The target is cytochrome c from Verrucomicrobiota.

Target sequence: MKMQLTILSAALLLASPAAFGDAAAIYAKSCASCHGKDGTGNTKMGKKSGARDYTTAEGQKWSDAEGVKAILEGVKDGDKQKMKGYTGKITEAEAKELVAYIRTFKK

Starting nanobody, numbered sequentially along the chain: QVQLQESGGGLVQAGGSLRLSCAASGNTSSIIAMGWYRQAPGKEREFVAGIIASTTFYADSVKGRFTISRDNAKNTVYLQMNSLKPEDTAVYYCAALERGEVEFYWGQGTQVTVSS

This is the structural model for those sequences.
Amino acid sequence: MKMQLTILSAALLLASPAAFGDAAAIYAKSCASCHGKDGTGNTKMGKKSGARDYTTAEGQKWSDAEGVKAILEGVKDGDKQKMKGYTGKITEAEAKELVAYIRTFKK
Amino acid sequence: QVQLQESGGGLVQAGGSLRLSCAASGNTSSIIAMGWYRQAPGKEREFVAGIIASTTFYADSVKGRFTISRDNAKNTVYLQMNSLKPEDTAVYYCAALERGEVEFYWGQGTQVTVSS
Repeated sequence: MKMQLTILSAALLLASPAAFGDAAAIYAKSCASCHGKDGTGNTKMGKKSGARDYTTAEGQKWSDAEGVKAILEGVKDGDKQKMKGYTGKITEAEAKELVAYIRTFKK
Repeated sequence: QVQLQESGGGLVQAGGSLRLSCAASGNTSSIIAMGWYRQAPGKEREFVAGIIASTTFYADSVKGRFTISRDNAKNTVYLQMNSLKPEDTAVYYCAALERGEVEFYWGQGTQVTVSS
């Protein structure tokens, strides 16, 4: 009666509630389609919406508070929605983890 | 590819202190986050403390009592545990996240027992 541990490890990480360690999974699910798995924003959607290149110093020029606000409330350029907000889908605690995770893209 | 080795667990009386260490070895240049989880008997593994880049995170139950720190040169994370309570009794697991991955590497765990 031996469980195959290799099968359970991936599912466990994806099923975990929002807490420390979920930022990579949330980024992959919610952010990577625009910002890229590499954080460059070099995707079809990212180029169209003007997604930041998080690997550069310029792409990282925002405060932690600004980043949390952007994730929760979204980003507009005038009347245009550049990025949707995630209030109700991503908690403030998860947004803080995401901001810290995004900082790791800087080269 | 990455191995994690915890140390510093043991038996301590309530109100006492312990310092846990977790050293990462192997292909460590891509580690972007490290932290601690714990599992008490009959309970699910729960988050304790973590560090991503230079930002620290704590579970509410340990805030003000536990402090996480990281020595980047040694790829080692520490957990200073003060004002220990019997409910802190658990196996403490080190976790590390590699850039581009969503699954943690886990240590083997170290037992912490807090007697009343």

Every structure and every change in binding described here is computed, not measured.

## Variant 1: A53→L

Relative to the starting design, A53→L in CDR2 is predicted to enhance affinity. The alanine only grazes target A100 and T104, whereas leucine rests against R103 and T104 on the same helix. Its extra reach probably buries the nonpolar parts of these two polar side chains. This variant becomes the reference, the design on which mutations are made and judged until a better one replaces it.

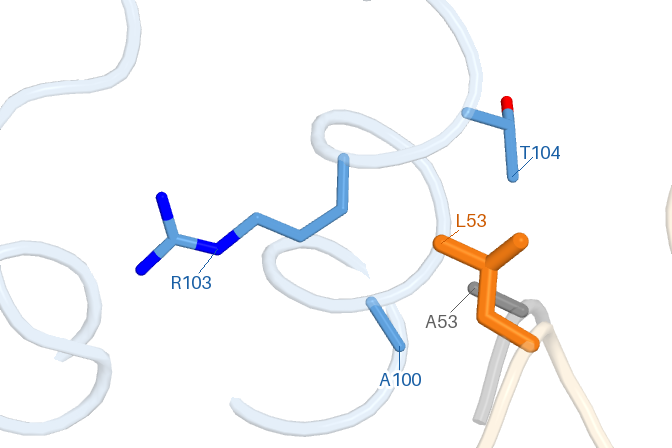
A53→L with target A100, R103 and T104, showing the old side chain in gray, the new one in orange and target residues in blue. Throughout, dashed lines are the polar contacts of just the one model drawn; the text goes by what most predictions agree on, which may be fewer bonds.

## Variant 2: L53→F

Modelled with the target, the L53→F variant appears to be a much weaker binder, so leucine stays. Phenylalanine meets the same target residues, R103 and T104, and the contacts alone do not explain the loss. A broad, rigid ring may fit this surface less well.

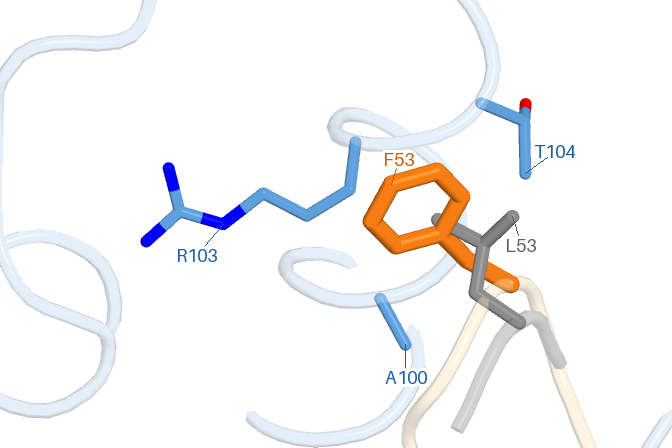
L53→F beside target A100, R103 and T104.

## Variant 3: R99→K

R99→K in CDR3 gives a worse predicted binder than the reference. Arginine makes a hydrogen bond to the backbone of target T104, which lysine only brushes. Binder A33 gains a contact with target F20, but the mutation is dropped. Since both side chains are positive, arginine's reach and hydrogen-bonding geometry seem to matter more than charge alone.

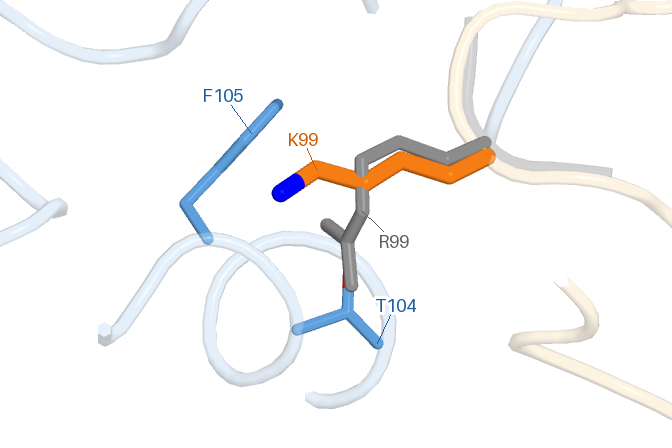
R99→K with target T104 and F105.

## Variant 4: F57→L

With F57→L in CDR2, predicted binding falls sharply. In the reference, the ring lies against target F20 in a loop and K96, E97 and A100 in a helix. The leucine variant cannot be placed reliably on the target, so its contacts are unknown. The smaller side chain plausibly fails to bridge loop and helix, and F57 is kept.

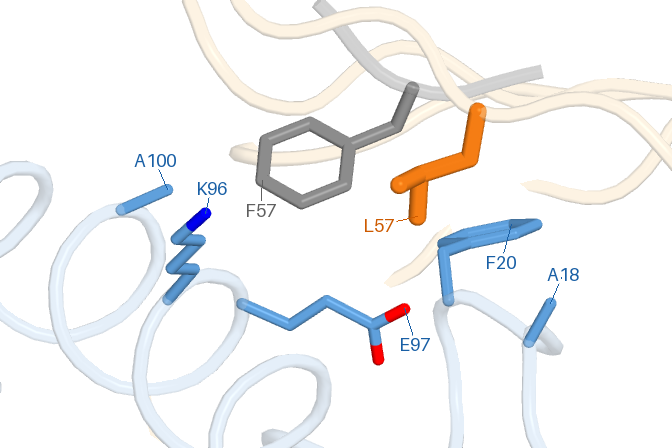
F57→L among target A18, F20, K96, E97 and A100.

## Variant 5: R99→L

R99→L is expected to disfavor complex formation strongly. Leucine contacts target F105, and binder A33 again meets target F20, but a hydrocarbon side chain cannot hydrogen-bond to the target's T104 backbone. Both replacements for R99 lose that bond, which suggests it is worth more than the new packing. Arginine stays.

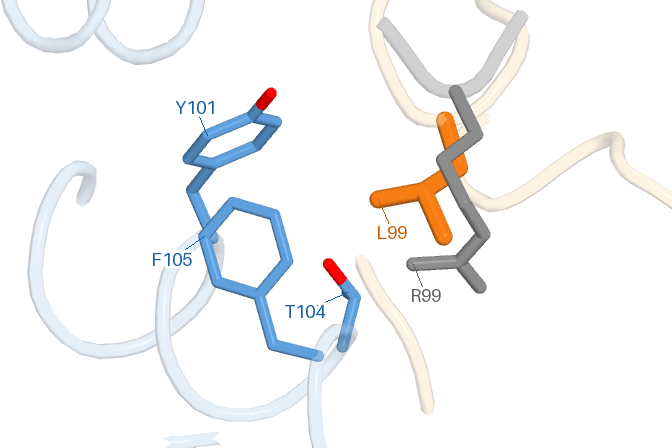
R99→L near target Y101, T104 and F105, with the old binder laid onto the new pose.

## Variant 6: L53→I, F57→Y, Y58→A, F104→L

Together, L53→I, F57→Y and Y58→A in CDR2 and F104→L in CDR3 greatly reduce predicted affinity, and the set is discarded. Besides altering two contacts with the target helix, it changes binder Y58, which skims target A18, and binder F104, which covers target F20 and G21. No dependable model of the complex emerges, and the loss cannot be assigned to any one mutation.

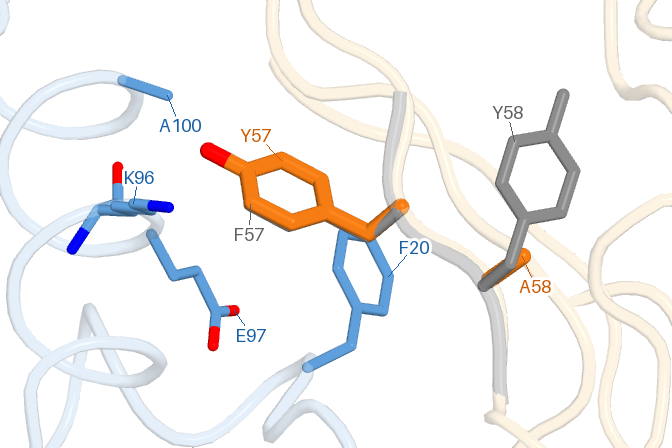
F57→Y and Y58→A near target F20, K96, E97 and A100, with the variant laid onto the earlier design's pose.

## Variant 7: G50→Y

The G50→Y variant, altered in CDR2, looks like a weaker binder in the modelled complex. Glycine has only marginal contact with target F20. Tyrosine presses against target F20 and E97 and hydrogen-bonds to the latter, but the binder shifts position. Making room for the ring may cost more than the new contacts return, so glycine remains.

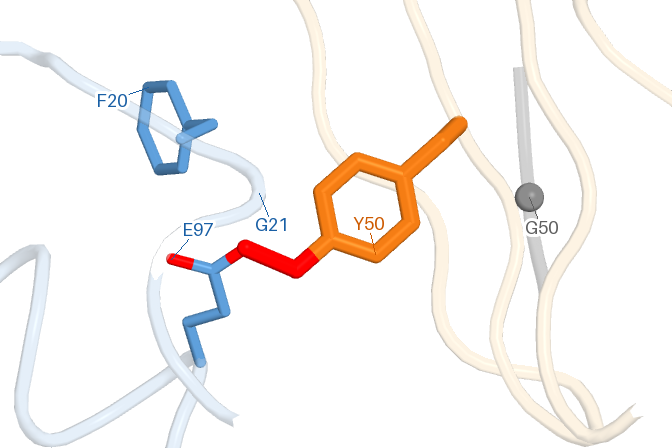
G50→Y with target F20, G21 and E97.

## Variant 8: L53→I

On its own, L53→I is predicted to bind far worse than the reference. Isoleucine still meets target R103 and T104, yet the binder settles differently. Binder A33 and F47 gain contacts with target F20 and A19, respectively, while binder F57 loses target F20 and binder V102 loses target A25. Isoleucine branches closer to the backbone than leucine, which may force this rearrangement. Leucine is retained.

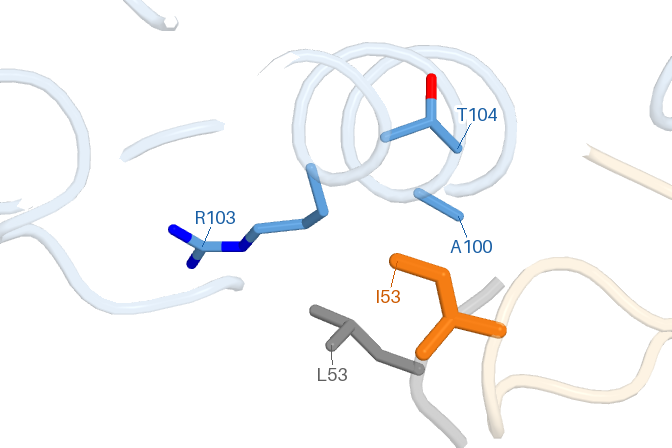
L53→I against target A100, R103 and T104.

## Variant 9: I32→V, G35→E, L53→V, F104→Y

With I32→V, G35→E, L53→V and F104→Y in place, computed binding drops steeply, and the reference stands. The valines shorten binder I32 in CDR1, which lies on target Y101 and T104, and binder L53. Glutamate adds a charge where glycine lightly touches target F20, and tyrosine adds a hydroxyl to the ring beside target F20 and G21. Lost packing or misplaced polarity could be responsible, but the modelled complex is too uncertain to tell.

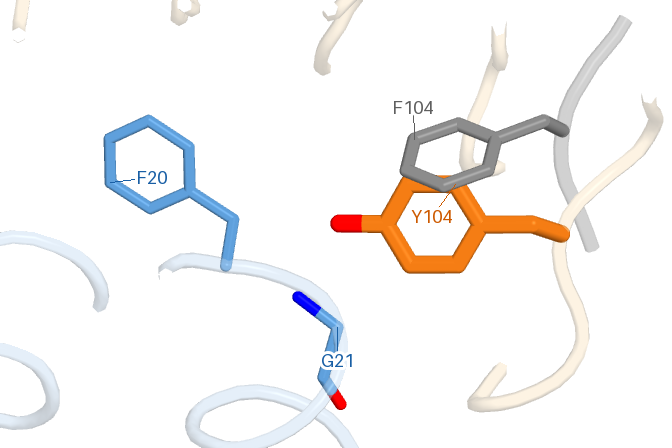
F104→Y beside target F20 and G21.

## Variant 10: I32→M, I52→Y, F57→W, E101→D

The combination of I32→M, I52→Y, F57→W and E101→D is predicted to work heavily against complex formation and is not kept. In the reference, binder I52 and F57 both contact target F20 and A100, so enlarging both could crowd that space. The changes to binder I32 and to E101, which grazes target A24, may also contribute. Without a trustworthy placement of the variant, these remain guesses.

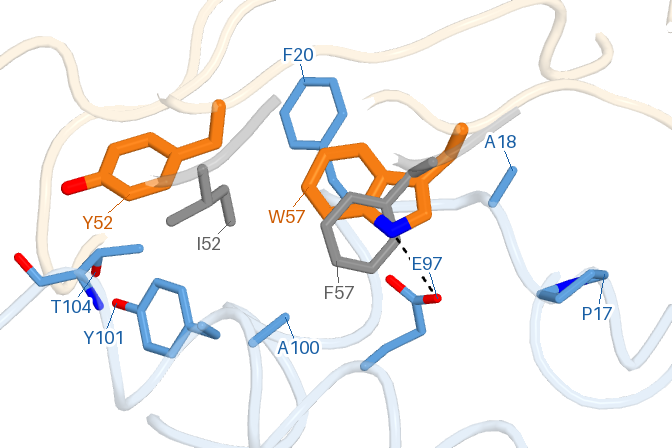
F57→W and I52→Y with target residues including F20, E97, A100 and Y101.

## Variant 11: M34→S, T55→F, A95→L, G100→Y

As a group, M34→S, T55→F, A95→L and G100→Y raise predicted affinity, and all four enter the reference. In CDR2, T55 contacts only target A100, while phenylalanine also reaches target D64 and R103. In CDR3, G100 has no stable partner, while tyrosine lies against the target loop at K37 and D38.

Binder position 34 stays at the fringe of target F20, and position 95 makes no consistent contact before or after. The two rings plausibly help by widening the interface, although no variant isolates either.

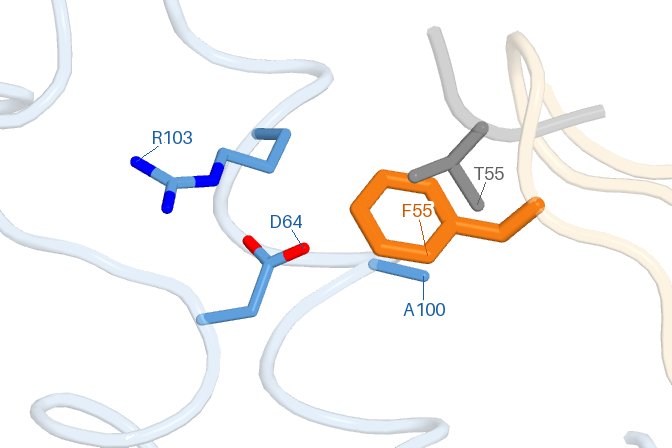
T55→F with target D64, A100 and R103.

## Variant 12: I51→F

In the model, the I51→F variant seems a far weaker binder, and it is set aside. This CDR2 isoleucine hardly reaches target F20, yet replacing it leaves no well-defined binding position. In nanobodies this side chain usually faces the domain's core, so a ring might distort the strand that presents binder I52.

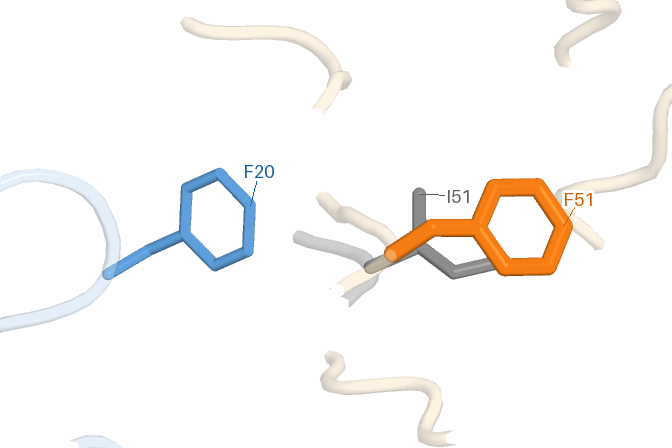
I51→F near target F20.

## Variant 13: F104→L

F104→L alone yields a better predicted binder than the reference and is carried forward. Leucine only skims target F20 and G21, where phenylalanine makes firm contact. The gains are elsewhere in CDR3: binder L95 now meets target F20, and binder L97 meets target A24 and Y101. Removing the ring probably lets these leucines settle onto the target.

The same mutation appears in variant 6, with three others and without L95. A poor result for a combination therefore need not rule out each of its parts.

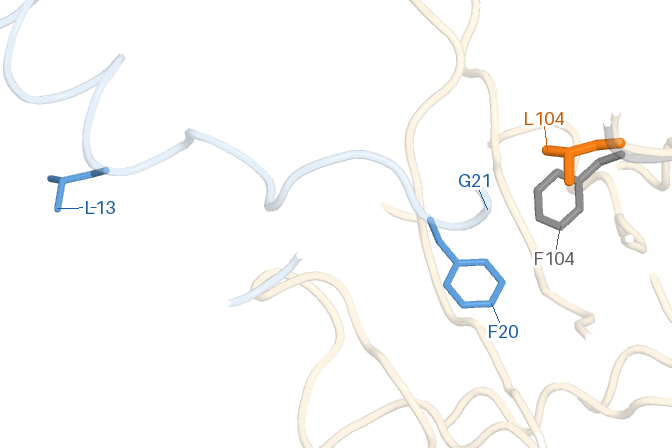
F104→L with target L13, F20 and G21.

## Variant 14: G50→A

With G50→A, predicted binding declines sharply, so glycine stays. The added methyl group makes fuller contact with target F20, but binder Y37, in the framework, loses its hydrogen bond to the F20 backbone. Binder F57 also parts from target F20, and binder V102 from target A25. Even a small side chain here seems to unseat the target's ring.

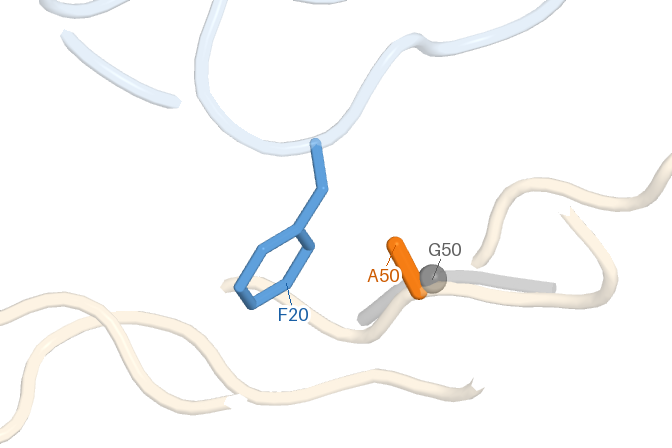
G50→A beside target F20.

## Variant 15: G50→S

G50→S is expected to make complex formation much less favorable and is also dropped. Serine sits more firmly against target F20 than glycine does, as does binder L104 in this variant, but binder I52 and F57 both lose that residue. Tyrosine, alanine and serine each add a local contact while disturbing the wider interface, suggesting that glycine's value is the space it leaves.

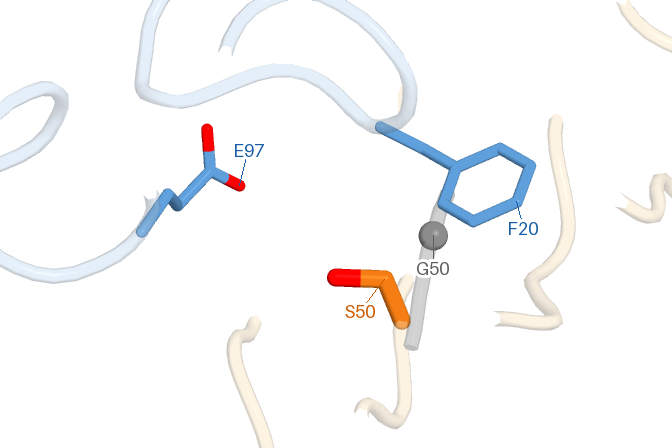
G50→S with target F20 and E97.

## Variant 16: I51→W

I51→W causes a large reduction in predicted affinity, leaving the reference unchanged. Isoleucine has only its slight contact with target F20 to lose, and the variant cannot be positioned with confidence, so contacts offer little explanation. As with phenylalanine, a bulky ring may disrupt the shape of CDR2.

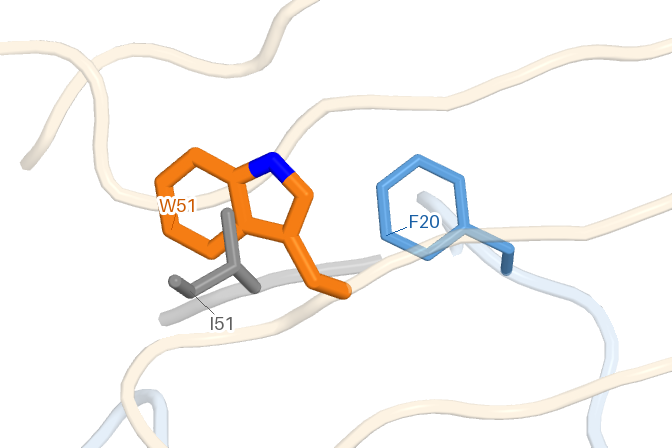
I51→W near target F20.

## The final design

The best design is variant 13, which carries M34→S, A53→L, T55→F, A95→L, G100→Y and F104→L. It is predicted to bind far better than the starting nanobody, and its interface is modelled with confidence.

Final sequence: QVQLQESGGGLVQAGGSLRLSCAASGNTSSIIASGWYRQAPGKEREFVAGIILSFTFYADSVKGRFTISRDNAKNTVYLQMNSLKPEDTAVYYCLALERYEVELYWGQGTQVTVSS

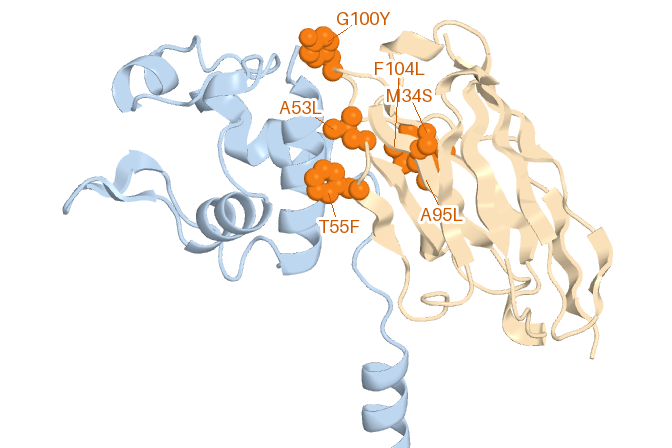
The whole final complex, with the target in pale blue, the binder in pale orange and side chains that differ from the start as orange spheres.

The predictions favor a hydrophobic pocket around target F20, built from binder F47, I52, F57 and L95, with binder Y37 hydrogen-bonding to the F20 backbone. Along the target helix from K96 to T104, they favor an aromatic ring at binder position 57, leucine at 53, and arginine at 99 for its hydrogen bond to the target backbone. Binder I32, L97 and V102 add aliphatic packing across target A24, A25, Y101 and T104. Binder F55 and Y100 extend the interface toward target D64 and D38, though their support comes only from a combined change. With L95 present, leucine is preferred to phenylalanine at binder position 104.

The predictions argue against adding a side chain at binder position 50, putting aromatic rings at 51, using phenylalanine or isoleucine at 53, shrinking F57 to leucine, or giving up the R99 hydrogen bond. New contacts appear most useful when they leave the pocket around target F20 intact.